# Substitutions in a nanobody designed against Zooshikella PhnA

The target is the PhnA protein from Zooshikella.

Target sequence: MAKGFQRDVLRKQQLENFTRELVRRYSAQCELCGARKTKLTVFEVPPVSTEINIEHCILLCETCLQQISHPKLRNIDHWRCLATAVWSEHLAAQVMAVMLTRYFAKEYDWAANLEDTLYLSPEADQWLSEIESFV

Starting nanobody, numbered sequentially along the chain: EVQLVESGGGLVQTGGSLRLSCTASGSNVNIKFMGWYRQVPGTQYELVAGINERQKTLYEDSVKGRFTISRDNAKNTLYLQMNSLKPEDTGMYYCAGASRRRRRLSWGQGTQVTVSS

Computed backbone of the complex, before any changes:
């Protein structure tokens, strides 16, 4: 095992260390669907950079993680929570929510209508422009 | 700072109607988006209906055709006409709004809607 494996372990430990601070900041809940009293995992909102940055990390429940990772499991009824999450005070969570809304807007009118109601900050717009594709 | 005050909730029988109102006030009343959210116990808030300053609307699928959202921009007042009410429409309804300057929701105190069989 080369140094890359050791760096992967260190990165995962560093992300895990963000858990306590993110829990403190954002009320110990999934930052997309609001699930509480469940396992929460630190998720890096794309694009993932070489440098770890807590400001690009959010806490997600297993359901949100699985649906993000597995497009075939995505269920629009689960993502009705996006109508709240797109207004998150946490920029990274807002960006992730808008990304998902745009994904569903290709097929679902309510998501397209939700997208049309948004007024994004220049920072959110810039972040979203750096995400060339989301499947 | 935006303050939102709801009214119009109450108890109504299945098939009945209610009209919710929400007035926005404060030092920055240029509200770009307004919406009605409801909370079912044990769940997150759901957007029931939303409307922006250009009168673009969106509705939850289960209320389409029964509920109508509207806003009076001159009065900064949001309305929700709820017709053909069903027991599953029971819940706490919150007015929420976002301004262009503040891109996050400000929330009212909520108004209870109870639909009996």
């Amino acid at each position: 095992m080369a140094k890359g494996f050791q760096r992967d372990v260190l990165r995962k430990q560093q992300l895990e260390n963000f858990t306590r601070e993110l829990v403190r900041r954002y009320s110990a809940q999934c930052e997309l669907c609001g699930a509480r009293k469940t396992k929460l995992t630190v998720f890096e909102v794309p694009p993932v950079s070489t440098e770890i940055n807590i400001e690009h990390c959010i806490l997600l429940c297993e359901t949100c993680l699985q649906q993000i990772s597995h497009p075939k499991l995505r269920n629009i009824d689960h993502w009705r929570c996006l109508a709240t999450a797109v207004w998150s005070e946490h920029l990274a969570a807002q960006v992730m929510a808008v990304m998902l809304t745009r994904y569903f807007a290709k097929e679902y009118d309510w998501a397209a209508n939700l997208e049309d109601t948004l007024y994004l900050s220049p920072e959110a717009d810039q972040w979203l422009s750096e995400i060339e594709s989301f499947v | 700072e935006v303050q939102l005050v709801e009214s119009g909730g109450g108890l109504v029988q299945t098939g009945g109607s209610l009209r919710l109102s929400c007035t926005a006030s404060g030092s920055n009343v240029n509200i770009k988006f307004m919406g009605w959210y409801r909370q079912v116990p044990g769940t997150q808030y759901e957007l029931v209906a939303g409307i922006n300053e250009r009168q673009k609307t969106l509705y939850e699928d289960s209320v389409k055709g029964r509920f109508t959202i509207s806003r009076d921009n001159a009065k900064n007042t949001l309305y929700l006409q709820m017709n053909s009410l069903k027991p599953e429409d029971t819940g706490m309804y919150y007015c929420a709004g976002a301004s262009r300057r503040r891109r996050r929701l400000s929330w009212g105190q909520g108004t209870q809607v109870t639909v009996s069989s």

Nothing here is measured; every structure and every outcome is a computed prediction.

## Round 1: L58→V and L105→F

Binder L58, in CDR2, rests against target L114, and binder L105, in CDR3, against target W87. Carrying L58→V and L105→F, the binder is predicted to interact more weakly than the starting design, which remains the incumbent, or best design so far.

V58 touches target N113, L114 and T117, while F105 touches target T84 and W87. These contacts do not explain the loss, and this round cannot separate the two substitutions.

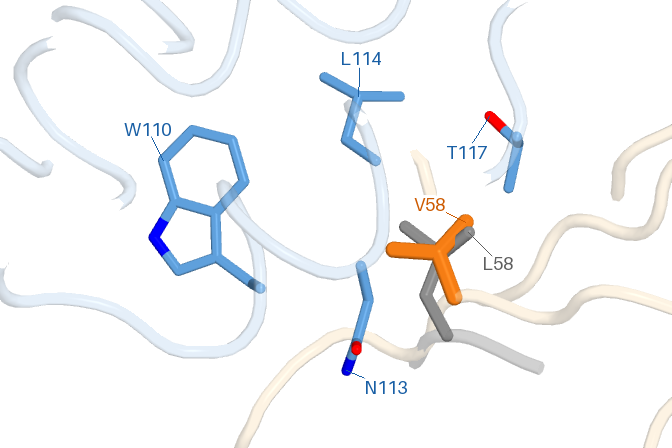
L58→V beside target N113, L114 and T117, with the old side chain gray, the new one orange and target residues blue. Only one of the repeated predictions is pictured each time, with dashes for its possible hydrogen bonds; the discussion ignores those that don't recur across predictions.

## Round 2: K32→L and E53→I

Binder K32, in CDR1, lies against target Y119, which binder E53, in CDR2, only grazes. With K32→L and E53→I, predicted binding moves upward, and this design becomes the incumbent.

Both new side chains pack against Y119, and binder R54 gains a hydrogen bond to it. The tyrosine ring plausibly prefers nonpolar neighbors to charges that are costly to shield from water, though either substitution could account for the gain.

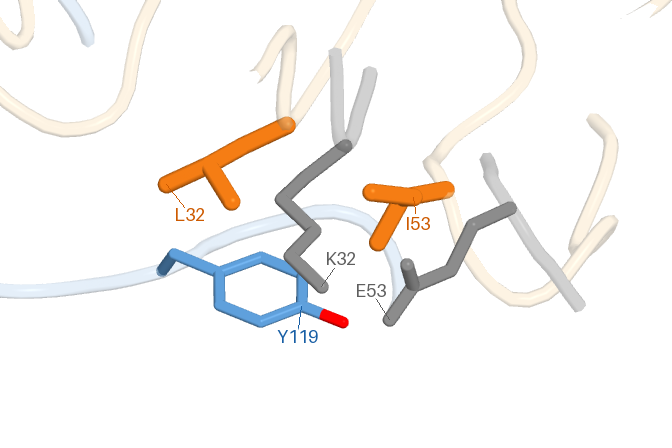
K32→L and E53→I around target Y119.

## Round 3: F33→W and L105→F

Binder F33, in CDR1, contacts target W87 and T117, and binder L105 contacts target T84 and W87. The predicted outcome for F33→W and L105→F, compared with the incumbent, is a large loss.

The complex cannot be modelled with confidence, so there are no new contacts to read. Enlarging two side chains beside the same tryptophan may crowd it.

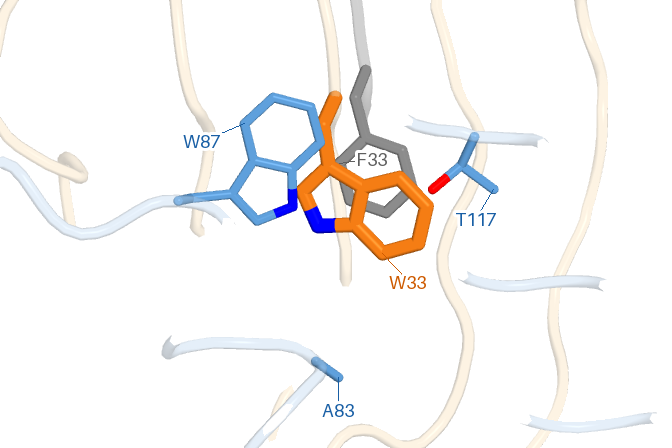
F33→W near target A83, W87 and T117.

## Round 4: L58→Q and A98→M

In the incumbent, L58 lies on a target helix at N113, L114 and T117, while A98, in CDR3, meets target W87. The binder is modified through L58→Q and A98→M, and its predicted affinity falls steeply.

No reliable binding arrangement emerges. A polar amide may suit the patch around target L114 poorly, or methionine may fit badly beside W87.

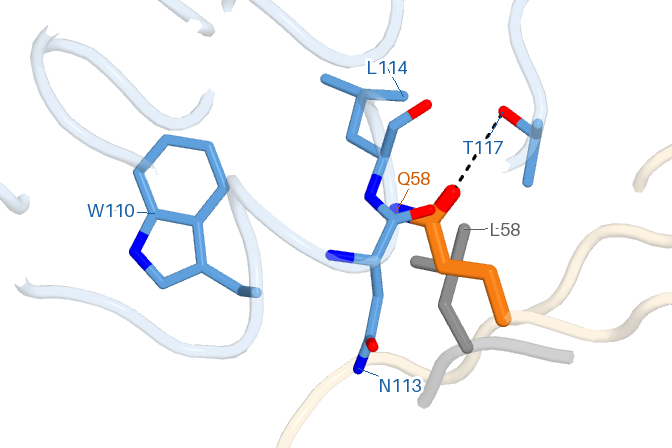
L58→Q beside target N113, L114 and T117.

## Round 5: A98→Q and R104→G

Within CDR3, A98 touches target W87, and R104 forms a salt bridge with target E89. Carrying A98→Q and R104→G, the binder is expected to bind more strongly than the incumbent, and both substitutions are kept.

Q98 still packs against W87, and G104 forms a backbone-to-backbone hydrogen bond with it. The salt bridge is gone, but binder R103 now contacts target E89 and L91 and hydrogen-bonds to the E89 backbone. Glycine's flexibility may let the loop settle into this arrangement, although its effect is not separated from glutamine's.

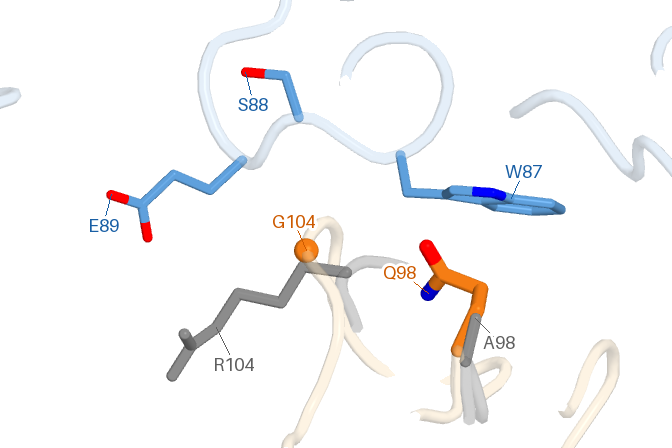
A98→Q and R104→G beside target W87, S88 and E89.

## Round 6: N52→I and I53→R

In CDR2, N52 touches target T117 and Y119, and I53 leans on Y119. With N52→I and I53→R, computed binding moves sharply downward, so the incumbent stays.

I52 retains only T117, R53 scarcely reaches Y119, and binder R54 also loses its packing there. New polar contacts elsewhere, including a salt bridge from binder R102 to target E89, do not compensate. Uncovering the tyrosine is the likely cost.

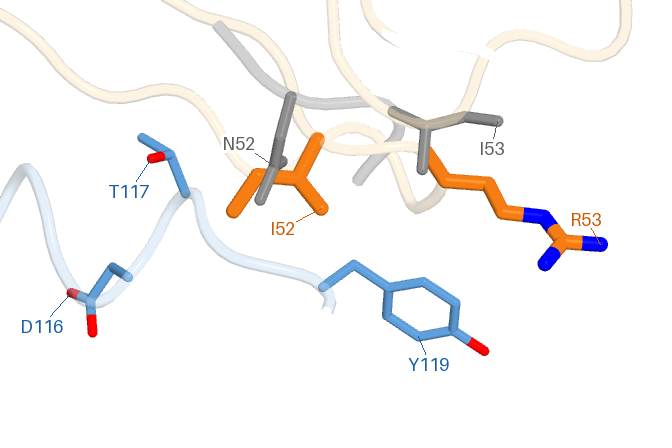
N52→I and I53→R near target D116, T117 and Y119.

## Round 7: F33→Y and R54→K

Binder F33 sits against target W87 and T117, and R54, in CDR2, against target Y119. The predicted outcome for F33→Y and R54→K, set against the incumbent, is a wash, and neither is kept.

Y33 and K54 retain the same partners. Both substitutions are conservative, preserving an aromatic ring and a long, positively charged side chain, which probably explains why little changes.

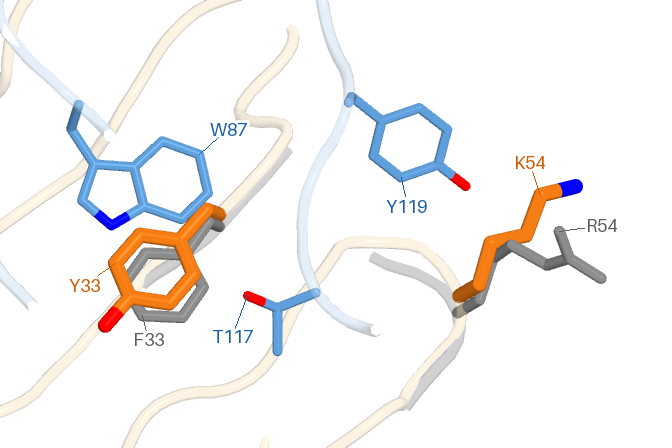
F33→Y and R54→K with target W87, T117 and Y119.

## Round 8: F33→Y

Binder F33, the neighbor of target W87 and T117, now changes alone. Modified through F33→Y, the binder holds about steady in predicted affinity, and the incumbent keeps phenylalanine.

Y33 touches the same two residues, while hydrogen bonds from binder R54 and R103 shift. The ring appears to do the work, with the added hydroxyl tolerated but unrewarded.

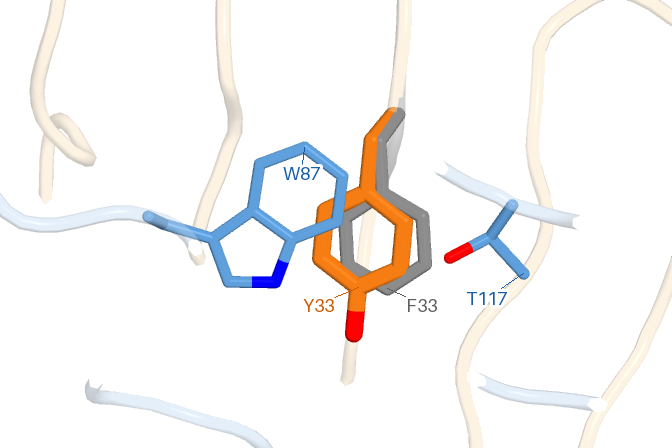
F33→Y against target W87 and T117.

## Round 9: R54→W and L58→F

Binder R54 contacts target Y119, and binder L58 contacts target N113, L114 and T117. Carrying R54→W and L58→F, the binder forms a modelled interaction that roughly matches the incumbent's, and the pair is not adopted.

W54 packs against Y119, but binder N52 and I53 lose their hold on it. F58 reaches target W110 and gives up T117. The larger rings seem to trade one contact for another.

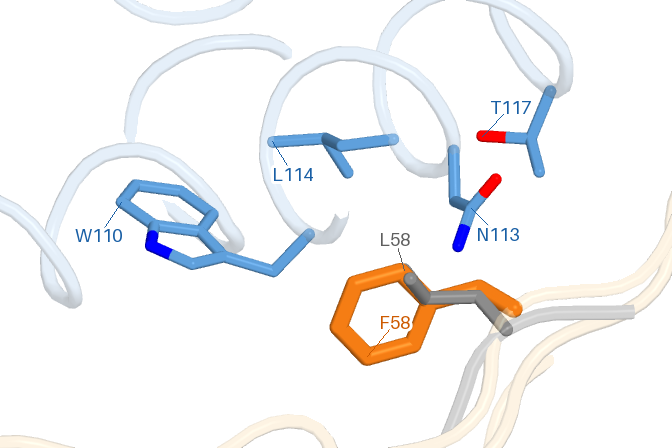
L58→F beside target W110, N113, L114 and T117.

## Round 10: R103→K and L105→Q

Binder R103, in CDR3, hydrogen-bonds to the backbone of target E89 and touches E89, L91 and Q94. Binder L105 rests on target W87. With R103→K and L105→Q, predicted binding drops far below the incumbent's.

The binder cannot be confidently placed. Lysine keeps the charge but lacks arginine's broad hydrogen-bonding group, and glutamine puts a polar amide where leucine meets an aromatic ring. Either could be responsible.

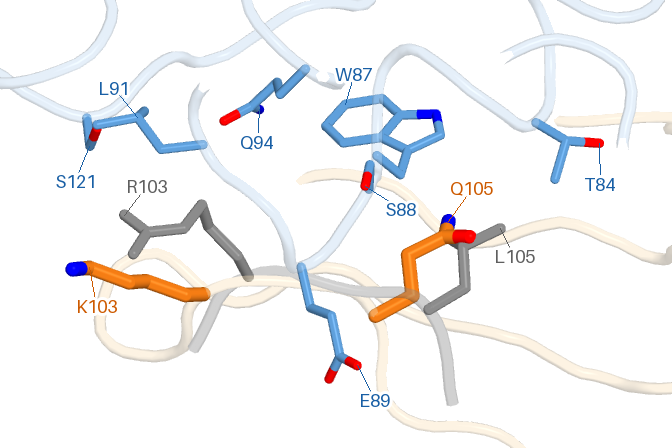
R103→K and L105→Q near target W87, E89, L91 and Q94.

## Round 11: Q98→D and R103→N

Binder Q98 lies on target W87, while binder R103 spans target E89, L91 and Q94. The computed outcome for Q98→D and R103→N, relative to the incumbent, is a heavy loss.

D98 still touches W87, but the shorter N103 only brushes E89, and binder G104 loses its backbone hydrogen bond to W87. Removing a positive charge and adding a negative one in a loop facing acidic E89 may unsettle that loop.

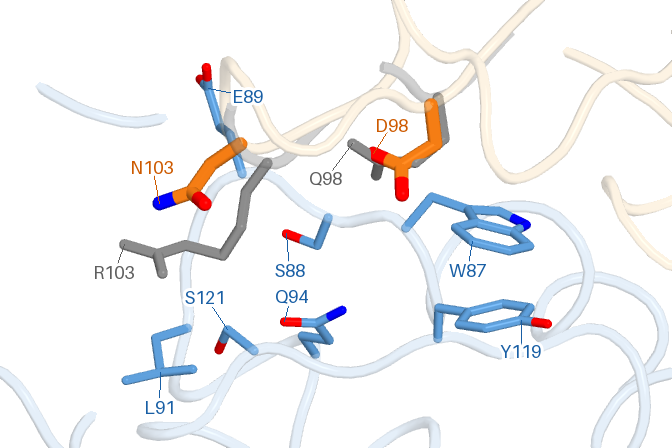
Q98→D and R103→N near target W87, E89, L91 and Q94.

## Round 12: R54→A and L105→Y

Binder R54 packs against target Y119, and binder L105 against target W87. The binder is modified through R54→A and L105→Y, and its expected affinity falls far below the incumbent's.

There is no trustworthy model of the complex. Alanine may be too short to reach Y119, and tyrosine may be too bulky or rigid for the space beside W87.

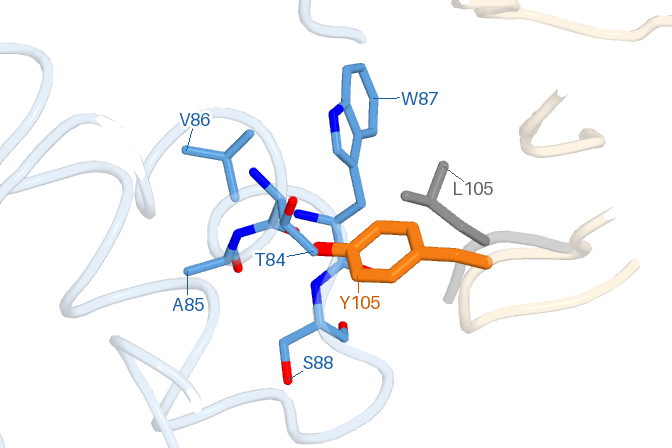
L105→Y laid onto the earlier design's pose, beside target T84 through S88.

## Round 13: L58→V

Binder L58 lies against target N113, L114 and T117. Carrying L58→V alone, the binder is predicted to interact more strongly than the incumbent, and replaces it.

V58 touches the same three residues, so contacts do not explain the gain. The compact, less flexible valine may simply fit the helix surface better. In hindsight, L105→F becomes the likelier cause of the loss in round 1, although the surrounding design has since changed.

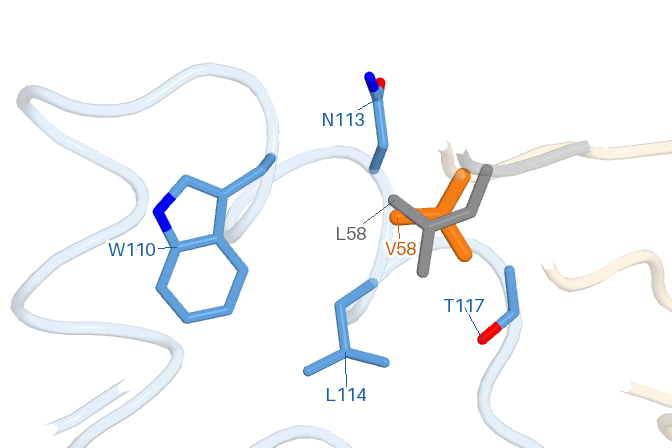
L58→V with target W110, N113, L114 and T117.

## Round 14: Y59→F

Binder Y59, in CDR2, makes only glancing contact with target W110. With Y59→F, predicted binding shows no clear movement, and the incumbent retains tyrosine.

F59 is just as marginal to W110. Removing a hydroxyl at the rim of the interface probably alters little that the target encounters.

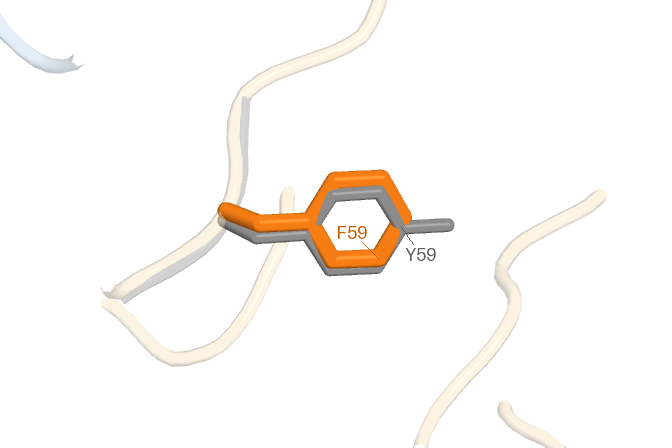
Y59→F, with no target residue close enough to be drawn.

## Round 15: F33→R and L105→Y

Binder F33 and L105 both contact target W87, and F33 also meets target T117. The predicted outcome for F33→R and L105→Y, against the incumbent, is a large loss.

The modelled complex is too uncertain to interpret. Arginine may bury a charge where an aromatic ring fits well, but L105→Y also appears in the loss of round 12 and could be enough by itself.

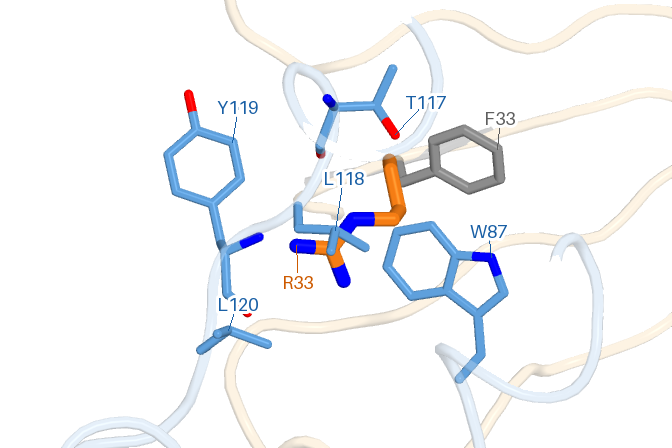
F33→R laid onto the earlier design's pose, near target W87, T117 and Y119.

## The final design and what the target wants

The best design is that of round 13, carrying K32→L, E53→I, L58→V, A98→Q and R104→G. It is predicted to bind far better than the starting design, and its interface is modelled with confidence.

Final sequence: EVQLVESGGGLVQTGGSLRLSCTASGSNVNILFMGWYRQVPGTQYELVAGINIRQKTVYEDSVKGRFTISRDNAKNTLYLQMNSLKPEDTGMYYCAGQSRRRRGLSWGQGTQVTVSS

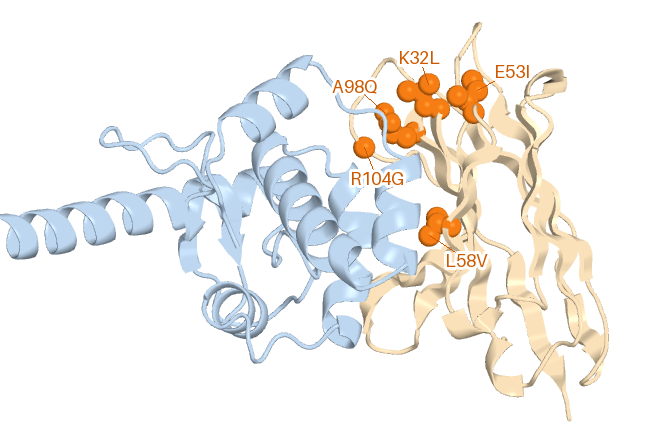
The whole final complex, with the target pale blue, the binder pale orange and side chains that differ from the start as orange spheres.

The predictions favor a binder that covers two aromatic target residues, W87 and Y119. Around W87, they favor phenylalanine or tyrosine at binder position 33, leucine at 105, and the pairing of Q98 with G104, whose backbone bonds to the target's. Every variant that replaces L105 with a ring or an amide fares worse, as do both that replace R103, which bonds to the target E89 backbone. Keeping both is prudent, although neither is ever changed alone.

Around Y119, the predictions favor the nonpolar binder pair L32 and I53, alongside N52. Binder position 54 appears to tolerate several large side chains. On the target helix bearing N113, L114 and T117, a small hydrophobic valine at binder position 58 does best, while framework Y37 and L47 provide contacts around target A83 that no substitution tests.

The paired substitutions suggest avoiding crowding or charged side chains against W87, and changes that pull CDR2 away from Y119. Extra bulk or a new salt bridge does not by itself bring a predicted gain.